The target is an aminoglycoside phosphotransferase domain-containing protein from Actinomycetota, and the sequence used here may be a single domain of it. Its site is formed mostly by helices, with a short stretch of loop, and mixes nonpolar side chains with polar and charged ones.

Target sequence: MIARATDLAMDVILRSWAGGDTQVVHGDLHEWNVHVVGSRLFAFDFEDVMLALPAQDVSISLYSSRLKASHHEIVKAFRRGYEEIAPWPVADEAQLAGFHAARQIMLMNYAARTLPLKEAEEYIDRVMPWLETYVRTYG

The starting design is a helical minibinder of 69 residues: SKAQDLLDQIIEVAEEEDDDDDVEEKLEELFEEFEEKADSEEEKEQEQVLFQYFFGPEFFTVFRLLKKR

All structures and binding outcomes here are computational predictions, computed rather than measured. Each mutant is compared with the baseline, the best design up to that point. The starting design is the first baseline, and the calculation cannot place it reliably on the target.

The first mutant, Y53M, replaces a tyrosine in binder helix 3 whose partners cannot be assigned in the starting model. It ranks worse and is dropped. Its pose is also uncertain, so no contact explains the result, although methionine gives up both an aromatic ring and a hydroxyl.

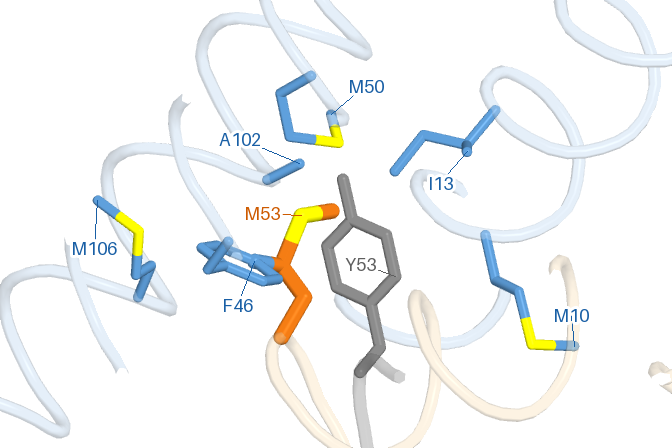
Y53M near target Met10, Phe46, Ala102 and Met106, with the old side chain in gray, the new one in orange and target residues in blue. Throughout, dashed lines are the polar contacts of just the one model drawn; a bond that most other predictions lack is treated as absent in the text.

Q4F in helix 1 is paired with F60Y in helix 4, and neither original residue has a known contact. Computed binding is essentially unchanged, and the baseline stays. The added ring and added hydroxyl leave the binder's placement unresolved.

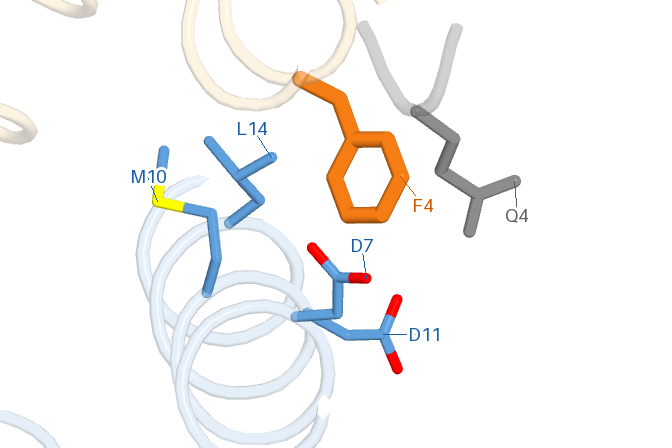
Q4F with target Asp7, Met10, Asp11 and Leu14.

E42D shortens an acidic side chain in helix 3, again with no established partner. The predicted effect is negative, so Glu42 is retained. The model offers no dependable contacts, but since the charge is the same, shorter reach or aspartate's weaker preference for helices may be responsible.

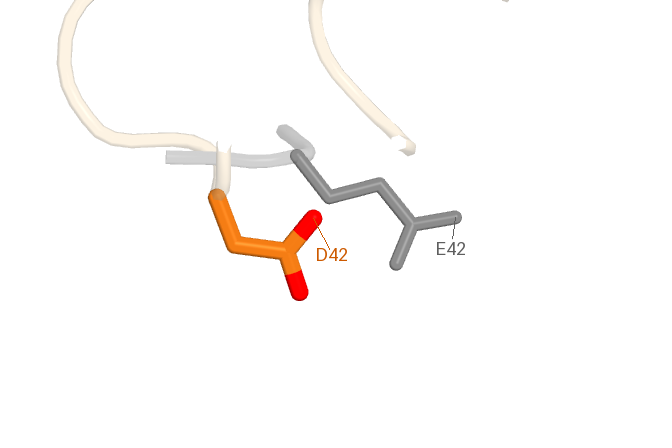
E42D, with the old binder laid onto the new pose and no target residue close enough to draw.

E58D makes the same substitution in the loop between helices 3 and 4, where the glutamate's contacts are undefined. It is predicted to be tolerated, without a gain that would displace the baseline. The pose remains unsettled, but side-chain length appears to matter little here at this stage.

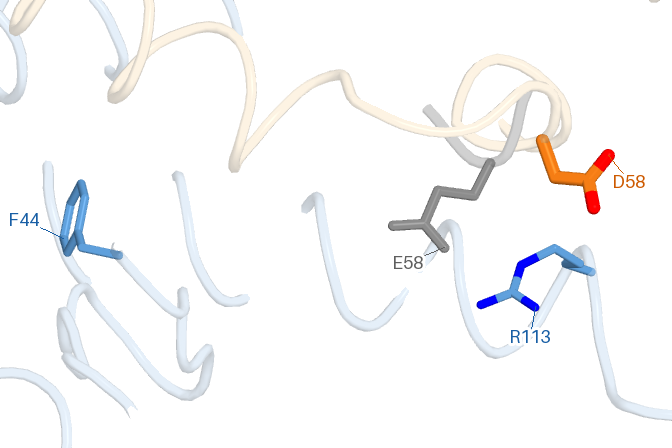
E58D with target Phe44 and Arg113.

T61V exchanges the hydroxyl of a helix 4 threonine, so far without an assigned partner, for a methyl group. The mutant ranks about level with the baseline and is not adopted. Val61 does rest against target Ala112, which suggests that a small branched side chain fits here, though the contact brings no clear benefit.

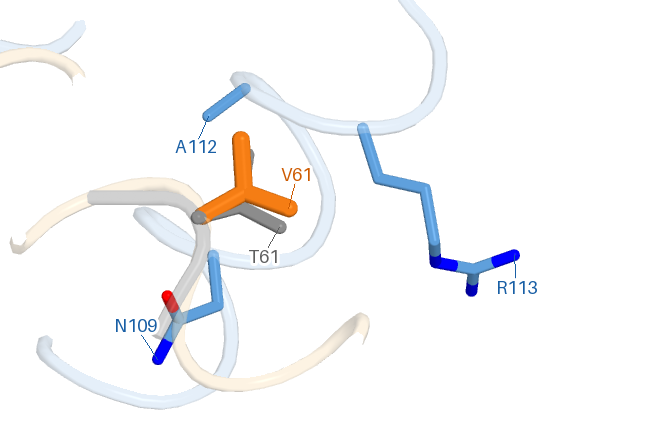
T61V with target Asn109, Ala112 and Arg113.

Q4L puts an aliphatic side chain in place of the helix 1 glutamine, whose surroundings are still unknown. The calculation is indifferent, and Gln4 stays. No reliable pose emerges, and as with phenylalanine, there is no sign that a nonpolar residue helps at this position.

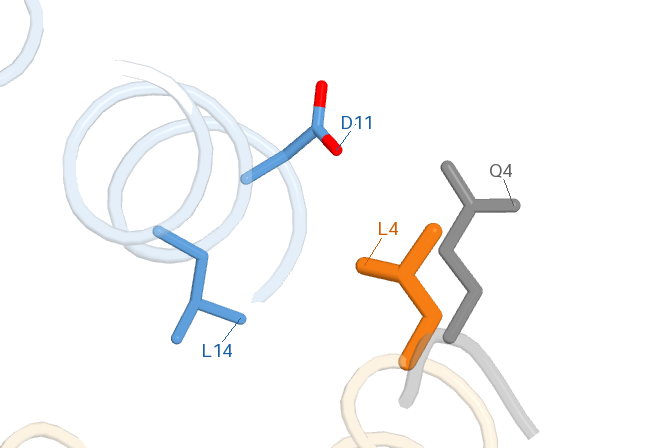
Q4L with target Asp11 and Leu14.

Y53K introduces a positive charge in place of the unplaced helix 3 tyrosine. Computed binding goes down, and the change is discarded. The contacts of Lys53 are uncertain, but methionine and lysine are both flexible chains, so the loss of a broad, rigid ring is a plausible common cause.

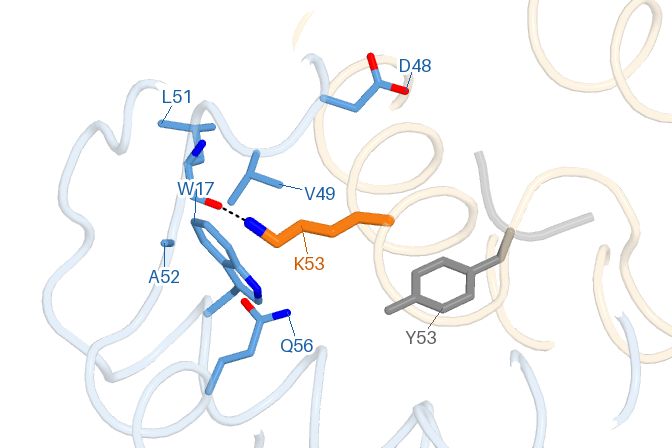
Y53K near target Trp17, Asp48, Val49 and Leu51, with the old binder laid onto the new pose.

E58N turns the loop glutamate, still without defined contacts, into a neutral amide. This mutant is disfavored by the calculation and set aside. Its pose is too uncertain to give a reason, but the contrast with the similarly sized aspartate suggests that the negative charge is useful.

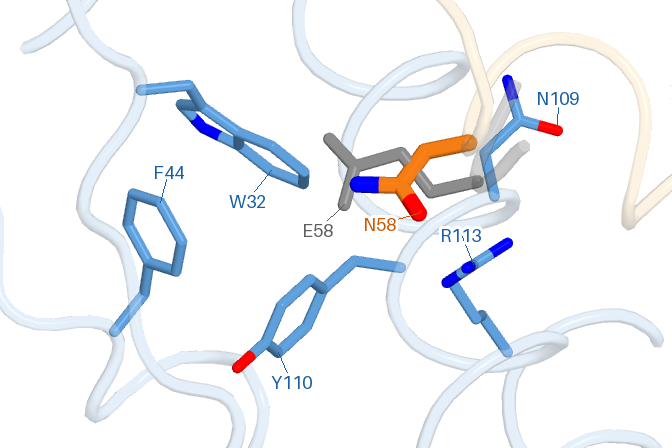
E58N with target Trp32, Phe44, Asn109, Tyr110 and Arg113.

F59L replaces a phenylalanine at the start of helix 4 that has no assignable partner. The ranking barely moves, and the baseline keeps Phe59. With the binder still lacking a settled position, the two side chains cannot be told apart by their contacts.

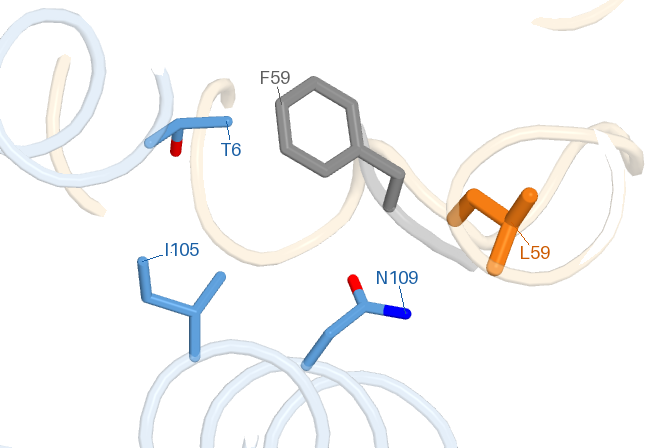
F59L with target Thr6, Ile105 and Asn109.

A3E in helix 1 is combined with F54L in helix 3, both at positions without known contacts. Together they are predicted to be damaging, and neither is kept. The pose is again unreliable, and the cost could come from the new charge, the lost ring or both.

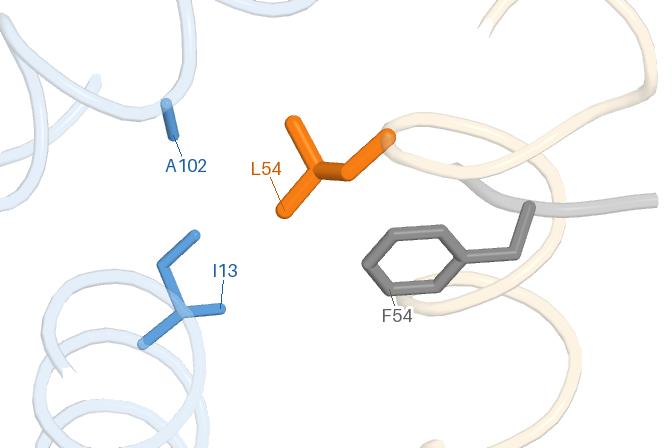
F54L near target Ile13 and Ala102, with the old binder laid onto the new pose.

L66W greatly enlarges a side chain late in helix 4, where the leucine's neighbors on the target are undetermined. The predicted effect is neutral, leaving the baseline in place. The extra nonpolar surface is not enough to anchor the binder.

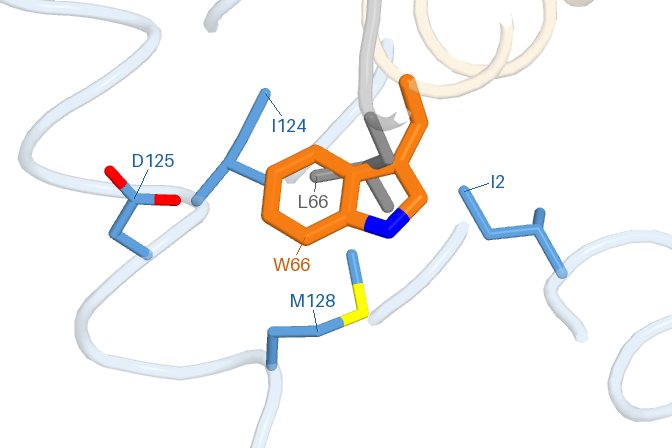
L66W with target Ile2, Ile124, Asp125 and Met128.

Y53V substitutes a short, branched residue for the helix 3 tyrosine, whose contacts remain unresolved. The mutant ranks worse, and Tyr53 stays. No firm contacts are available for valine either, but three chemically different replacements have now lost ground, which points to a need for some feature of tyrosine itself.

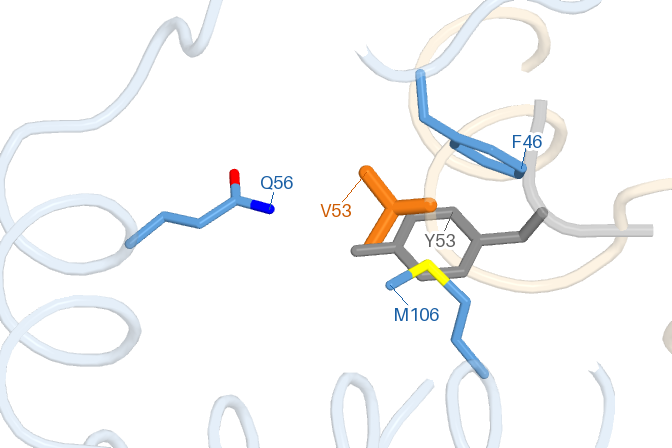
Y53V near target Phe46, Gln56 and Met106, with the old binder laid onto the new pose.

F63N swaps a helix 4 ring of unknown contacts for a small polar group. It is predicted to be tolerated but offers no advantage and is not carried forward. Because neither version has a defined pose, this says little about what the position needs in a docked binder.

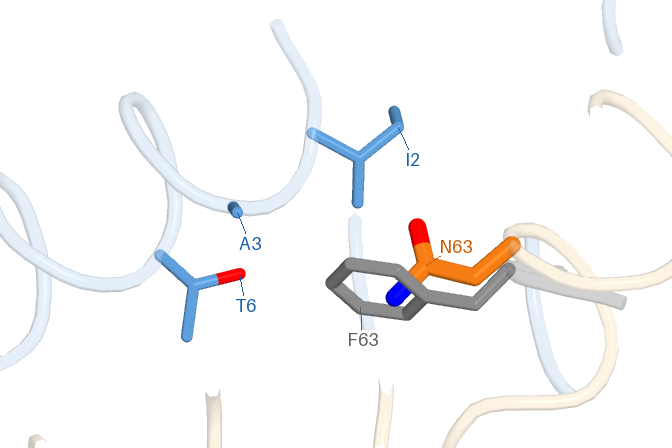
F63N with target Ile2, Ala3 and Thr6.

P57N replaces the proline at the end of helix 3, which has no established contact. Computed binding goes up, and this mutant becomes the baseline. Asn57 only grazes target Phe46 and Asn109, which seems too little to explain the gain. Removing the proline ring frees the backbone, and may let the turn into helix 4 adopt a shape that suits the site.

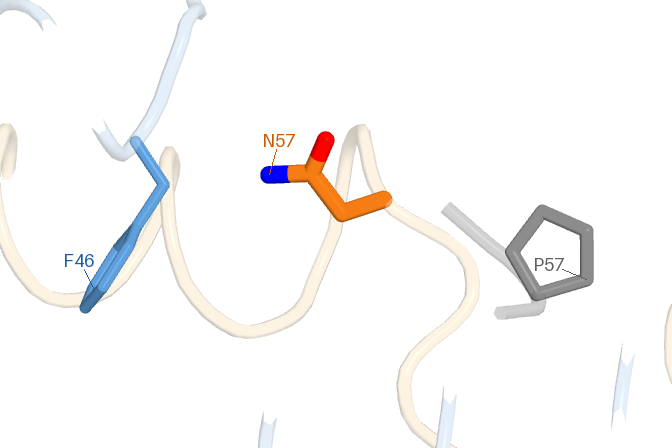
P57N near target Phe46, with the old binder laid onto the new pose.

F59L is now made alongside Asn57, in a baseline where Phe59 lies against target Met106. The mutant ranks far better and takes over as the baseline. Leu59 keeps Met106 and also reaches target Ile105 and Asn109. Elsewhere, the backbone of binder Asn57 gains a hydrogen bond to Asn109 and binder Phe63 meets target Thr6, while binder Phe51 leaves target His35. The smaller, nonplanar leucine probably lets the turn sit more snugly against the target helix. Since the same change is neutral with Pro57, its benefit appears to depend on the neighboring asparagine.

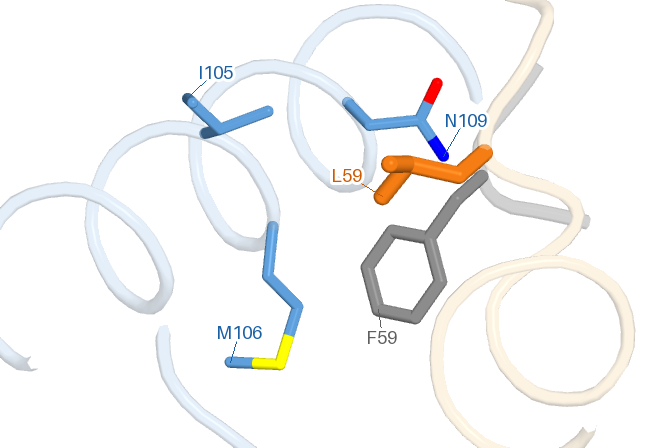
F59L with target Ile105, Met106 and Asn109.

E45I and Y53F are made together in helix 3. Glu45 rests on target Trp17, while Tyr53 contacts target Met10 and Ala102 and hydrogen-bonds to the Ala102 backbone. The predicted effect is negative, and the baseline is unchanged. Ile45 and Phe53 preserve the packing partners, but the hydrogen bond disappears and binder Phe54 loses Met10. The missing hydroxyl is a likely cause, consistent with the other replacements of Tyr53, although a contribution from E45I cannot be excluded.

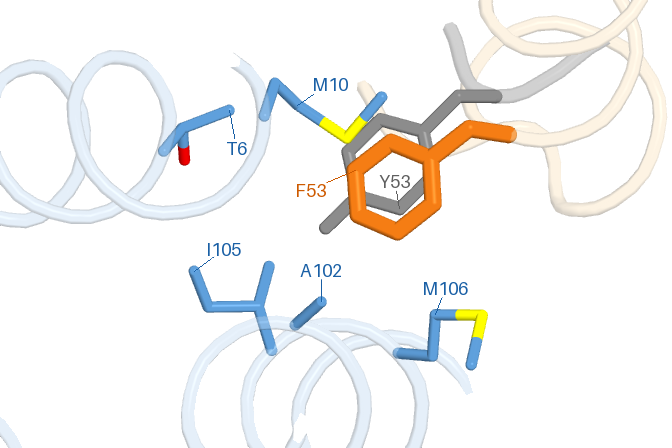
Y53F with target Thr6, Met10, Ala102, Ile105 and Met106.

T61Y enlarges a helix 4 residue that sits against target Ala112 and Arg113 and makes a backbone hydrogen bond to Asn109. Computed binding goes down sharply, so Thr61 is kept. Tyr61 retains the hydrogen bond and Arg113 but loses Ala112. Binder Glu42, Phe63 and Leu66 also part from target Ala18, Thr6 and Met128, respectively, and new salt bridges from binder Glu35 and Glu47 to target Arg40 do not compensate. The ring is probably too bulky and shifts the whole binder, which fits the earlier tolerance of the threonine-sized valine.

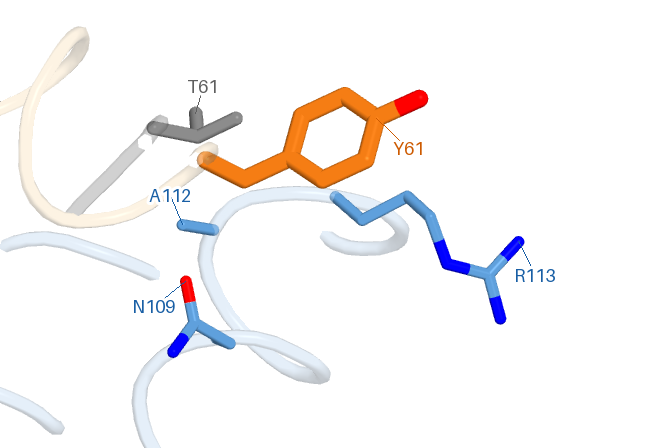
T61Y with target Asn109, Ala112 and Arg113.

V49I in helix 3 and V62L in helix 4 each add one carbon. Val49 touches target Trp17, and Val62 contacts target Met108 and Asn109, with a backbone hydrogen bond to the latter. The pair is favored by the calculation and forms the new baseline. All those contacts persist, while Ile49 extends to target Phe46 and Leu62 to target Ile2. Binder Thr61 loses its hydrogen bond to Asn109, and binder Leu65 loses target Ile124. Better filling of nonpolar space probably outweighs these losses, but the gain cannot be assigned to either change alone.

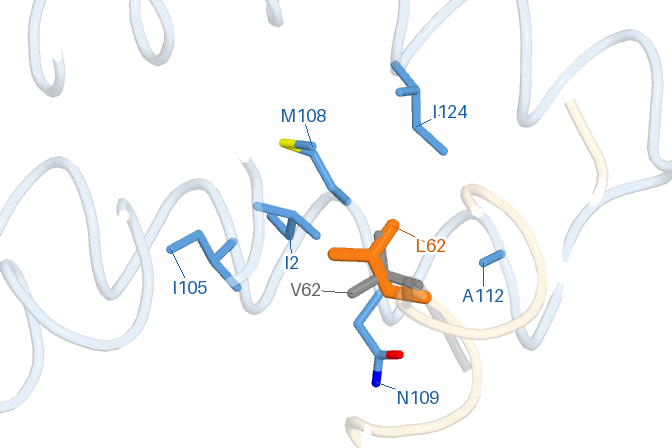
V62L with target Ile2, Ile105, Met108, Asn109, Ala112 and Ile124.

The best design overall carries V49I, P57N, F59L and V62L. It ranks far better than the start and has a well-defined predicted interface.

Its sequence is: SKAQDLLDQIIEVAEEEDDDDDVEEKLEELFEEFEEKADSEEEKEQEQILFQYFFGNELFTLFRLLKKR

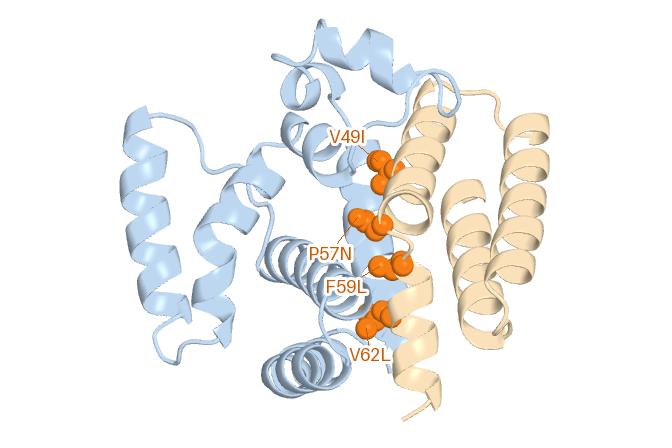
The whole final complex, with the target in pale blue, the binder in pale orange and side chains that differ from the start as orange spheres.

The predictions favor a binder that covers this target's nonpolar surface with helices 3 and 4 and adds a few well-placed hydrogen bonds. Position 53 is best served by tyrosine, which packs against target Met10, Phe46, Ala102 and Met106 and bonds to the Ala102 backbone. Asparagine is preferred to proline at 57, and the backbones of binder residues 57, 58 and 62 all hydrogen-bond to target Asn109. With Asn57 present, leucine is favored at 59, against target Ile105 and Asn109. Isoleucine at 49, against target Trp17 and Phe46, and leucine at 62, against target Ile2 and Met108, are favored as a pair. Position 61 suits a small residue beside target Ala112.

Around this core, an acid is preferred at 58, where glutamate forms a modelled salt bridge with target Arg113, and glutamate is preferred to aspartate at 42, beside target Ala18. Binder Leu7 and Ile11 cover the target's first helix, and binder Arg69 pairs with target Glu121 and Asp125, though these positions are untested. The calculation argues against replacing Tyr53, neutralizing position 58, keeping proline at 57 or placing a bulky ring at 61.